The target is an HD domain-containing protein from Brucellaceae.

Target sequence: MSNLETAIAVAAAAHMGQVDKNGEPYILHPIRVMQVQTTTEAQIVGVMHDMIEDTDTSLDDIYSFGFDDDIVLALNAITRRDGEDYFVYVARACSNPIARPVKIADLRDNLRASNDDESRRARYLRALDMLGENP

Starting nanobody binder, numbered sequentially along its chain: QVQLVETGGGSVQAGDSLTLSCAASERSLEVFMIGWYRQVPGKEREPVAALFVAFGQPNYADSVEGRFTISRDNAKNTMYLRMSSLKPEDTAVYYCAALYLIPDQGLKKYWGQGTQVTVSS

In silico complex, binder last:
């Protein structure tokens, strides 16, 4: 059953014990990304978008959770590959219609959290500019 | 370390039923999800059935829905896959898997070694 409650539950479990730079639970970042989405599919992808990249969760695990193919494809699109150029990755993620609004929100949340890292801020701002989006 | 041991595989005829078992060695860790996967030689492994332990409804691949049932006996620390109305295309090596929730480490996945199911027409 592909539903939002399941997505929140598995994302919270996968990120358990992770903290952000301020010592807050890492899961709060995916939740903020989820909360700005306007479709259920984008909410699901939003809360799950860091699971493959930042936890031991694999695409096979996502399939086993019972999510629809379009959710799995969007999660694959929004997961950066080893050695992939960052801006090539951003373009690939945003070619998926579910992943695009999620990636934009992800960039905005990352920008909000990166006030003392000028290098990261510049990268996120450049990515948003490439997409024609405001901070 | 968690070890999962599958039993119950074998050769049957189309239309028969077979129940696979998966016994887990670790009793002290919280299991989050249990699942069954299968692999036909030369193909990628595919999910068959999954059950979120705390949340309820199992999920099944379309090809097995209505024919297979996943369940768990918590007292025996054992999960099951009851397979009914078996078809030749169900022939595969079946693997059990479990995702354990480990404090401060998140989800950790463990696999069984697999058991062969062969369905003759």
């Amino acid at each position: 059953m592909s539903n939002l409650e399941t997505a929140i539950a598995v994302a919270a479990a996968a990120h358990m014990g992770q903290v952000d730079k301020n010592g807050e639970p890492y899961i709060l970042h995916p939740i903020r990304v989820m909360q700005v989405q306007t479709t259920t599919e984008a909410q699901i992808v939003g809360v799950m978008h860091d699971m493959i990249e930042d936890t031991d969760t694999s695409l096979d695990d996502i399939y086993s959770f019972g999510f629809d193919d379009d959710i799995v494809l969007a999660l694959n699109a929004i997961t950066r590959r080893d050695g992939e150029d960052y801006f090539v990755y951003v373009a690939r993620a945003c070619s998926n219609p579910i992943a695009r609004p999620v990636k934009i929100a992800d960039l905005r949340d990352n920008l909000r959290a990166s006030n003392d890292d000028e290098s990261r801020r510049a990268r996120y701002l450049r990515a948003l500019d490439m997409l024609g989006e405001n901070p | 370390q968690v070890q999962l041991v599958e039993t119950g595989g074998g050769s049957v005829q189309a239309g028969d039923s077979l129940t696979l078992s998966c016994a887990a060695s670790e009793r002290s860790l919280e299991v989050f999800m249990i699942g069954w996967y299968r692999q036909v030689p030369g193909k990628e492994r595919e999910p068959v059935a999954a059950l979120f332990v705390a949340f309820g409804q199992p999920n099944y691949a379309d090809s097995v829905e209505g024919r297979f049932t996943i369940s768990r006996d918590n007292a025996k620390n054992t999960m099951y896959l009851r397979m009914s109305s078996l078809k030749p295309e169900d022939t595969a090596v079946y693997y059990c898997a479990a995702l354990y929730l480990i404090p401060d480490q998140g989800l950790k996945k463990y696999w069984g070694q697999g058991t062969q199911v062969t369905v003759s027409s």

Every structure and outcome here comes from computational prediction, and none has been measured in an experiment.

Would the binder mutations F55→I, L101→W and L107→Y disrupt binding to the target?

Yes, predicted binding is severely disrupted. In the starting design, F55 in CDR2 rests on target A9, while in CDR3, L101 covers target A13 and M16, and L107 covers target A13 and A14. The mutant has no reliable bound pose, so its contacts are unknown. Alanines let a partner come close to a helix, and rings larger than leucine may not fit, though losing F55 could also matter. The starting design remains the reference, the best design so far.

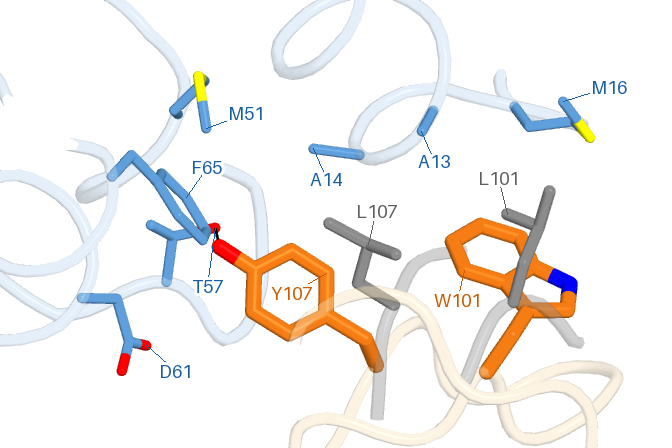
Binder L107→Y and L101→W are shown with old side chains in gray, new ones in orange, and target residues, including A13, A14 and M16, in blue. Throughout, dashed lines are the polar contacts of just the one model drawn; a bond that most other predictions lack is treated as absent in the text.

True or false: the A50→Y, D104→S mutant would outperform the reference in binding the target?

False, it is predicted to underperform by a wide margin. Binder A50 sits against target S64, whereas D104 only grazes target M16 and G17. The mutant cannot be placed with confidence. A tyrosine crowded into an alanine's space is a plausible cause, but neither mutation is tested alone. Both are dropped.

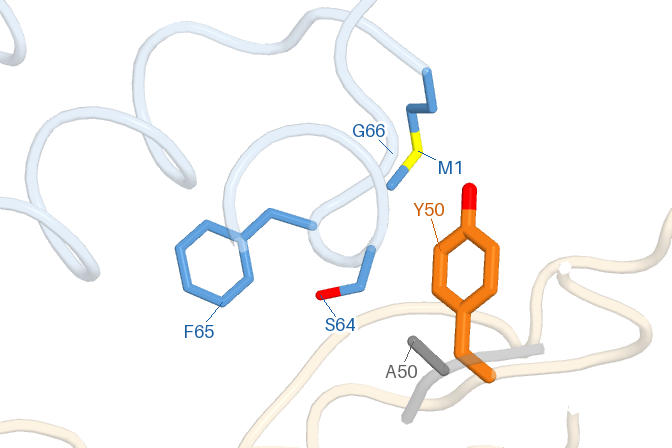
Binder A50→Y is shown with target S64, F65 and G66.

What's the likely effect of N59→F with D104→Q?

Likely a gain in predicted binding. Binder N59, in CDR2, hydrogen-bonds to the backbone of target F65 and touches G66. Phenylalanine gives up that bond but spreads across target Y63, S64 and G66, where a helix ends, and the broader contact may more than repay the loss. Binder Q104 skims target M16 and G17 just as the aspartate does. This mutant becomes the reference.

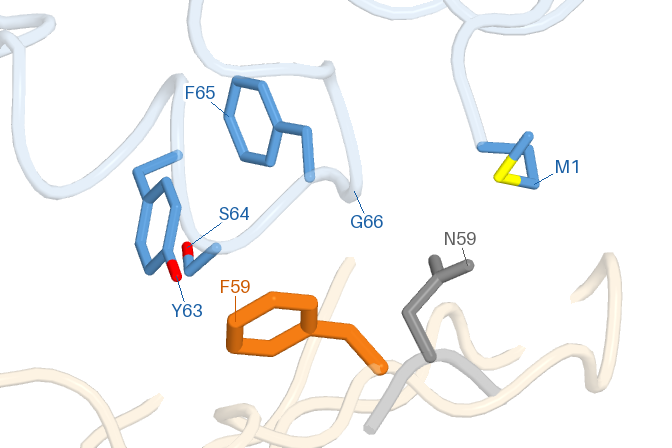
Binder N59→F is shown with target Y63, S64, F65 and G66.

Would F32→Y, M33→L and P58→L disrupt binding to the target?

Yes, modelled binding weakens. In binder CDR1, F32 touches target V10 and A13, but Y32 keeps only A13. M33 meets target F65, and L33 adds D61 and S64. Binder position 58 has no lasting contact either way. Elsewhere, binder Y37 gains a hydrogen bond to target D61 and binder L99 also reaches D61, while binder K108 loses its salt bridge to target D56. The setback cannot be assigned to one mutation, and the reference stands.

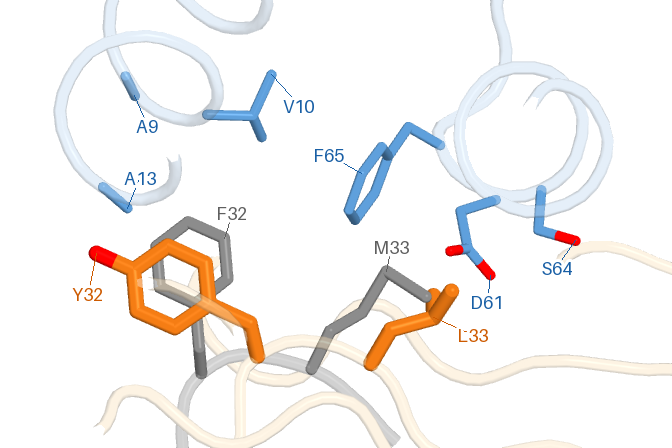
Binder M33→L and F32→Y are shown with target V10, A13, D61, S64 and F65.

True or false: M33→L alone would outperform the reference?

False, it is expected to bind far worse, and is set aside. The flexible methionine lies against target F65, and with the branched leucine no trustworthy pose emerges. Leucine does reach F65 in the previous mutant, so its fit seems to depend on other binder residues.

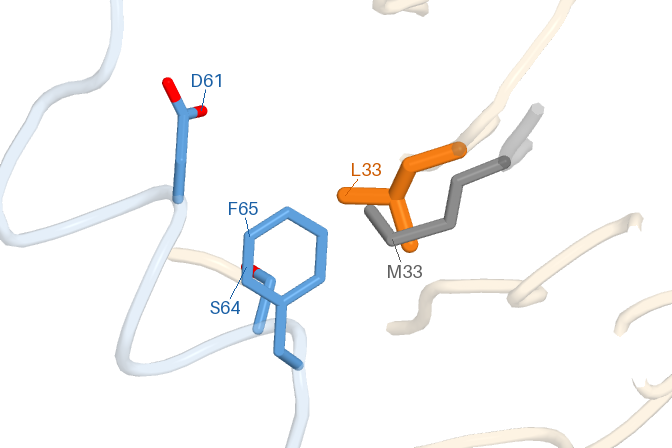
Binder M33→L is shown with target D61, S64 and F65.

What's the likely effect of M33→S with F52→Y?

Likely a large loss in predicted binding. Binder M33 and F52 both touch target F65, and F52 also reaches target T6 and V10, forming a largely nonpolar cluster. Serine removes much of one side chain, while tyrosine adds a hydroxyl that may be costly to bury. Either could explain why the mutant finds no dependable pose. Neither is kept.

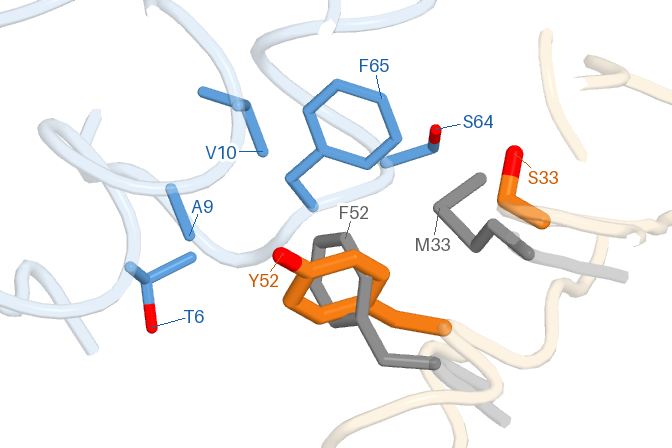
Binder F52→Y and M33→S are shown with target T6, V10, S64 and F65.

Would M33→L, I34→P and P58→L disrupt binding to the target?

No, together they enhance predicted binding. Binder L33 keeps methionine's contact with target F65 and adds D61. Binder F32 now reaches target F65, and in the binder framework Y37 hydrogen-bonds to target D61 and P47 meets target D60. The salt bridge from binder K108 to target D56 is lost.

Positions 34 and 58 make no steady contact with the target before or after. Since M33→L fares so poorly alone, one or both presumably help indirectly, perhaps with P34 restricting the backbone beside L33. All three mutations enter the reference.

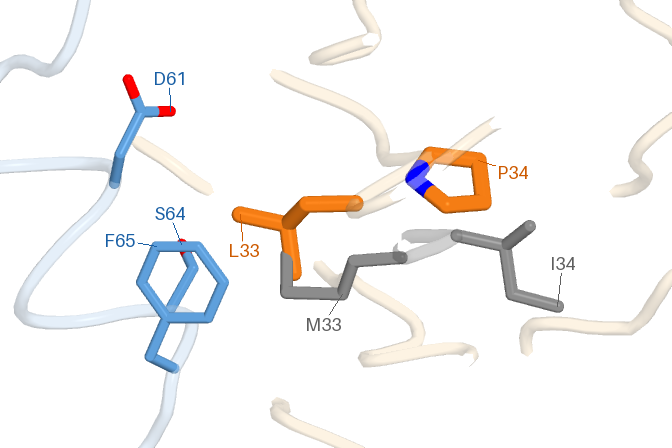
Binder M33→L and I34→P are shown with target D61, S64 and F65.

True or false: the L33→Y, F52→Y, Q105→R mutant would outperform the reference?

False, its computed binding falls far short. Binder L33 lies against target D61 and F65, F52 against target T6, V10 and F65, and Q105 just brushes target M16. The mutant has no clear placement. Two tyrosines may bring too much bulk or polarity around F65, although the arginine's charge cannot be ruled out. The reference is unchanged.

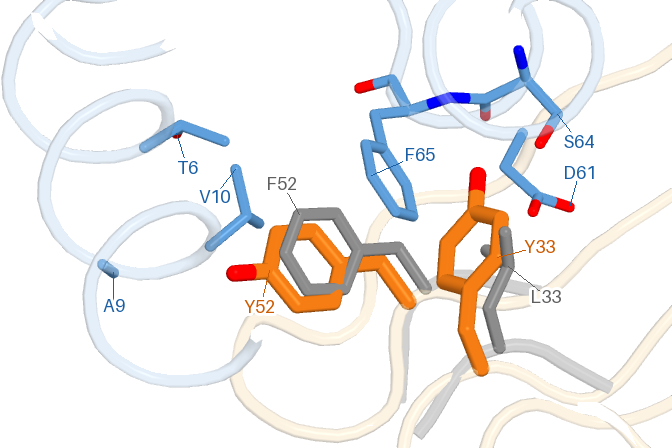
Binder L33→Y and F52→Y are shown with target T6, V10, D61 and F65.

What's the likely effect of F59→M?

Likely no real change in predicted binding. Methionine covers target Y63 and S64 as the phenylalanine does, though binder L99 loses touch with target F65. This suggests that a sizeable nonpolar side chain suffices here, with or without a ring. The reference keeps F59.

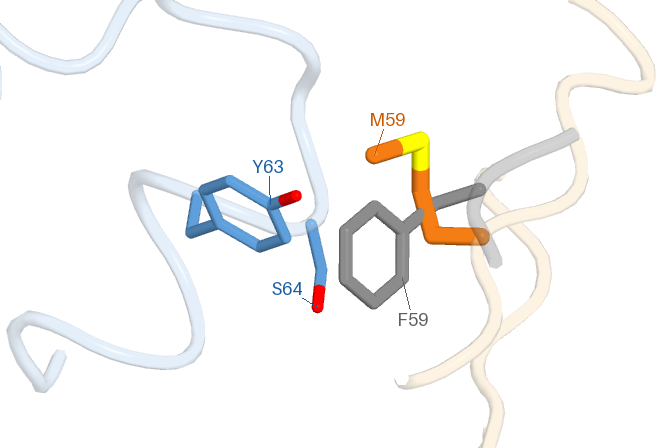
Binder F59→M is shown with target Y63 and S64.

Would L99→F and L107→S disrupt binding to the target?

Yes, modelled binding drops sharply. In binder CDR3, L99 sits against target D61 and F65, and L107 against target A13 and A14. Phenylalanine may overfill the first site, and the small, polar serine may leave the alanines uncovered. With no reliable pose and two mutations at once, the cause stays open. Both leucines are retained.

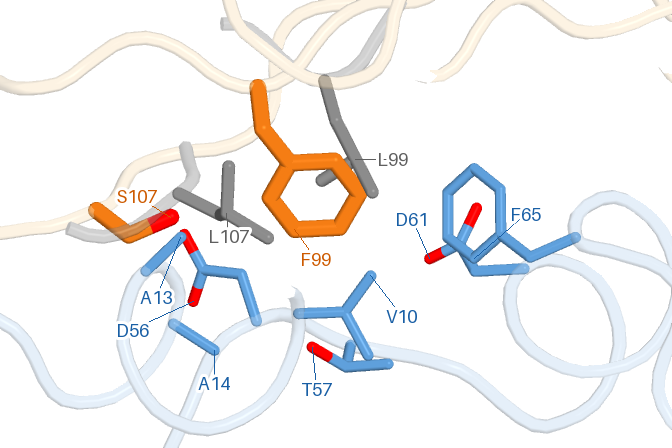
Binder L107→S and L99→F are shown with target A13, A14, D61 and F65.

True or false: the L33→Y, F52→L, F55→P mutant would outperform the reference?

False, it is predicted to do much worse, with no convincing pose. Tyrosine enlarges the binder residue facing target D61 and F65, while leucine shrinks the one spanning target T6, V10 and F65. Binder F55 only skims target T6 and A9, but proline could reshape CDR2. Any of these might contribute, and none is carried forward.

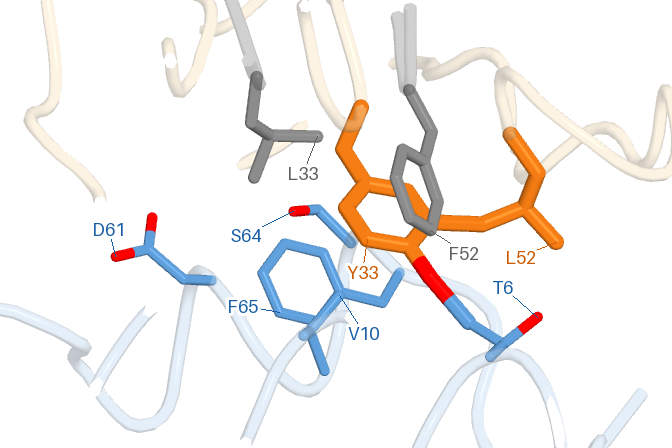
Binder L33→Y and F52→L are shown with target T6, V10, D61 and F65.

What's the likely effect of F52→L with Q104→G?

Likely a loss in predicted binding. Binder L52 holds on to target F65 but no longer reaches T6 or V10, suggesting that it takes the phenyl ring's length to bridge the two target helices. Binder G104 stays at the fringe of target M16 and G17, although its flexibility could also play a part. The reference stands.

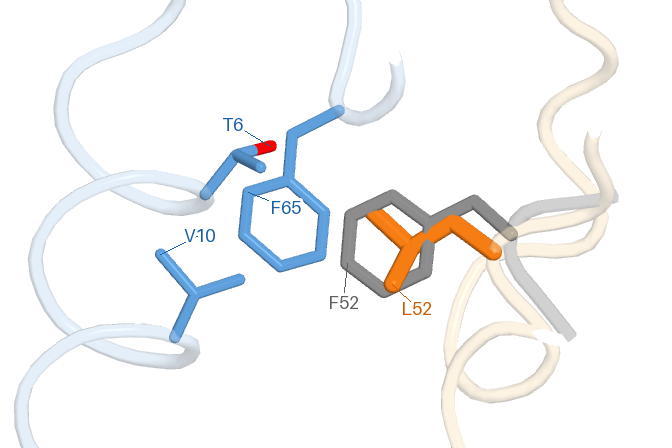
Binder F52→L is shown with target T6, V10 and F65.

Would Q104→D disrupt binding to the target?

No, computed binding looks undisturbed. Either side chain only grazes target M16 and G17, so a charge here seems to matter little. Because this restores the starting residue, it points to N59→F as the probable source of the earlier gain from that pair of mutations. Q104 stays in the reference.

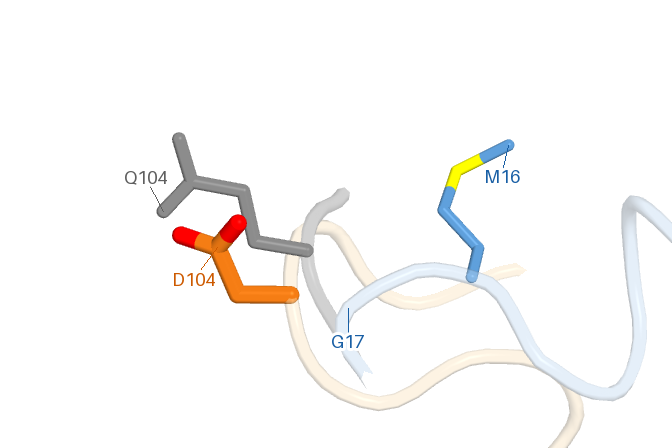
Binder Q104→D is shown with target M16 and G17.

True or false: the L99→Y mutant would outperform the reference?

False, it is expected to underperform badly. Binder L99 fits against target D61 and F65, and this mutation alone leaves no credible pose. The mutant carrying L99→F behaves similarly, which suggests too little room for an aromatic ring. Leucine is kept.

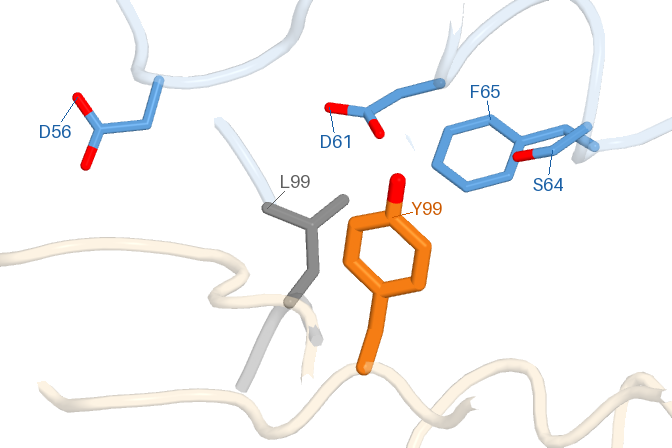
Binder L99→Y is shown with target D56, D61, S64 and F65.

What's the likely effect of F32→Y alone?

Likely a gain in predicted binding. Binder F32 touches target V10, A13 and F65, while Y32 keeps A13 and F65 and lets go of V10. The added hydroxyl shows no hydrogen bond to the target, so these contacts do not explain the gain. The same mutation appears in an earlier, weaker mutant lacking P34, a reminder that a group's outcome need not apply to each member. Y32 joins the reference.

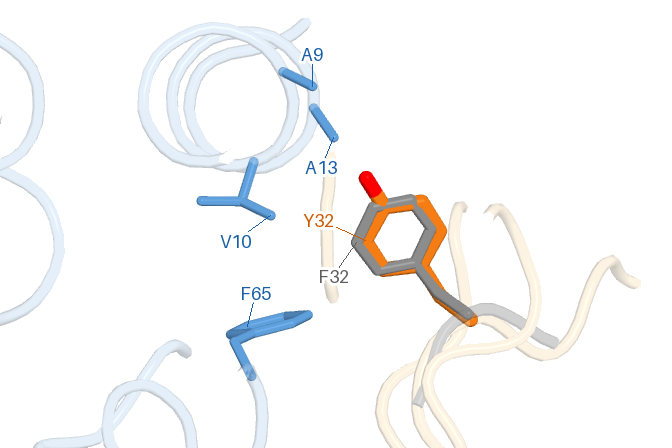
Binder F32→Y is shown with target A9, V10, A13 and F65.

The best design overall carries F32→Y, M33→L, I34→P, P58→L, N59→F and D104→Q. It has a confidently modelled interface and is predicted to bind far better than the starting design.

Final sequence: QVQLVETGGGSVQAGDSLTLSCAASERSLEVYLPGWYRQVPGKEREPVAALFVAFGQLFYADSVEGRFTISRDNAKNTMYLRMSSLKPEDTAVYYCAALYLIPQQGLKKYWGQGTQVTVSS

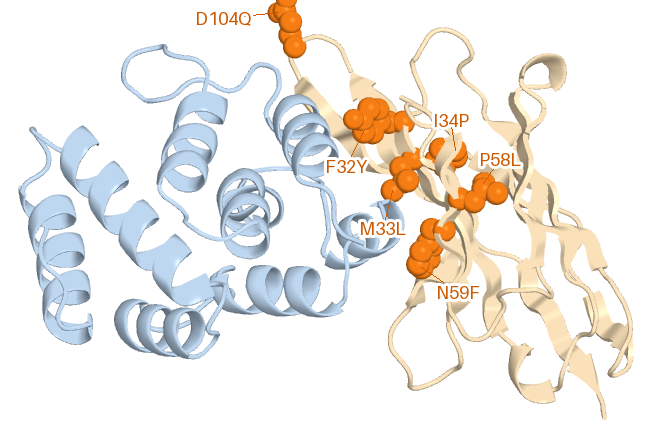
The whole final complex is shown with the target in pale blue, the binder in pale orange, and side chains that differ from the start as orange spheres.

What does this target want from a binder?

The predictions favor close-fitting, mostly nonpolar cover for two helical stretches. Target F65 is the hub, surrounded by binder Y32, L33, F52 and L99. Tyrosine is preferred at 32, phenylalanine appears best suited to reach target T6 and V10 from 52, and leucine suits 99. Leucine at 33 is favored only in the company of P34 and L58. Binder position 59 does well with phenylalanine or methionine over target Y63 and S64. Binder F55 covers target A9, and binder L101 and L107 cover target A13, A14 and M16, although none of these three is tested alone.

Polar contacts border this patch in the final model. Target D61 takes a hydrogen bond from binder Y37 and a salt bridge from binder K109, while binder Q57 and G106 bond to the backbone of target F65 and M16, respectively. Binder position 104 accepts glutamine or aspartate.

The predictions disfavor an aromatic ring at binder position 99. Less certainly, because the mutations come in groups, they also weigh against tyrosine at 33, 50 or 52, leucine at 52, bulky rings at 101 and 107, and serine at 33 or 107.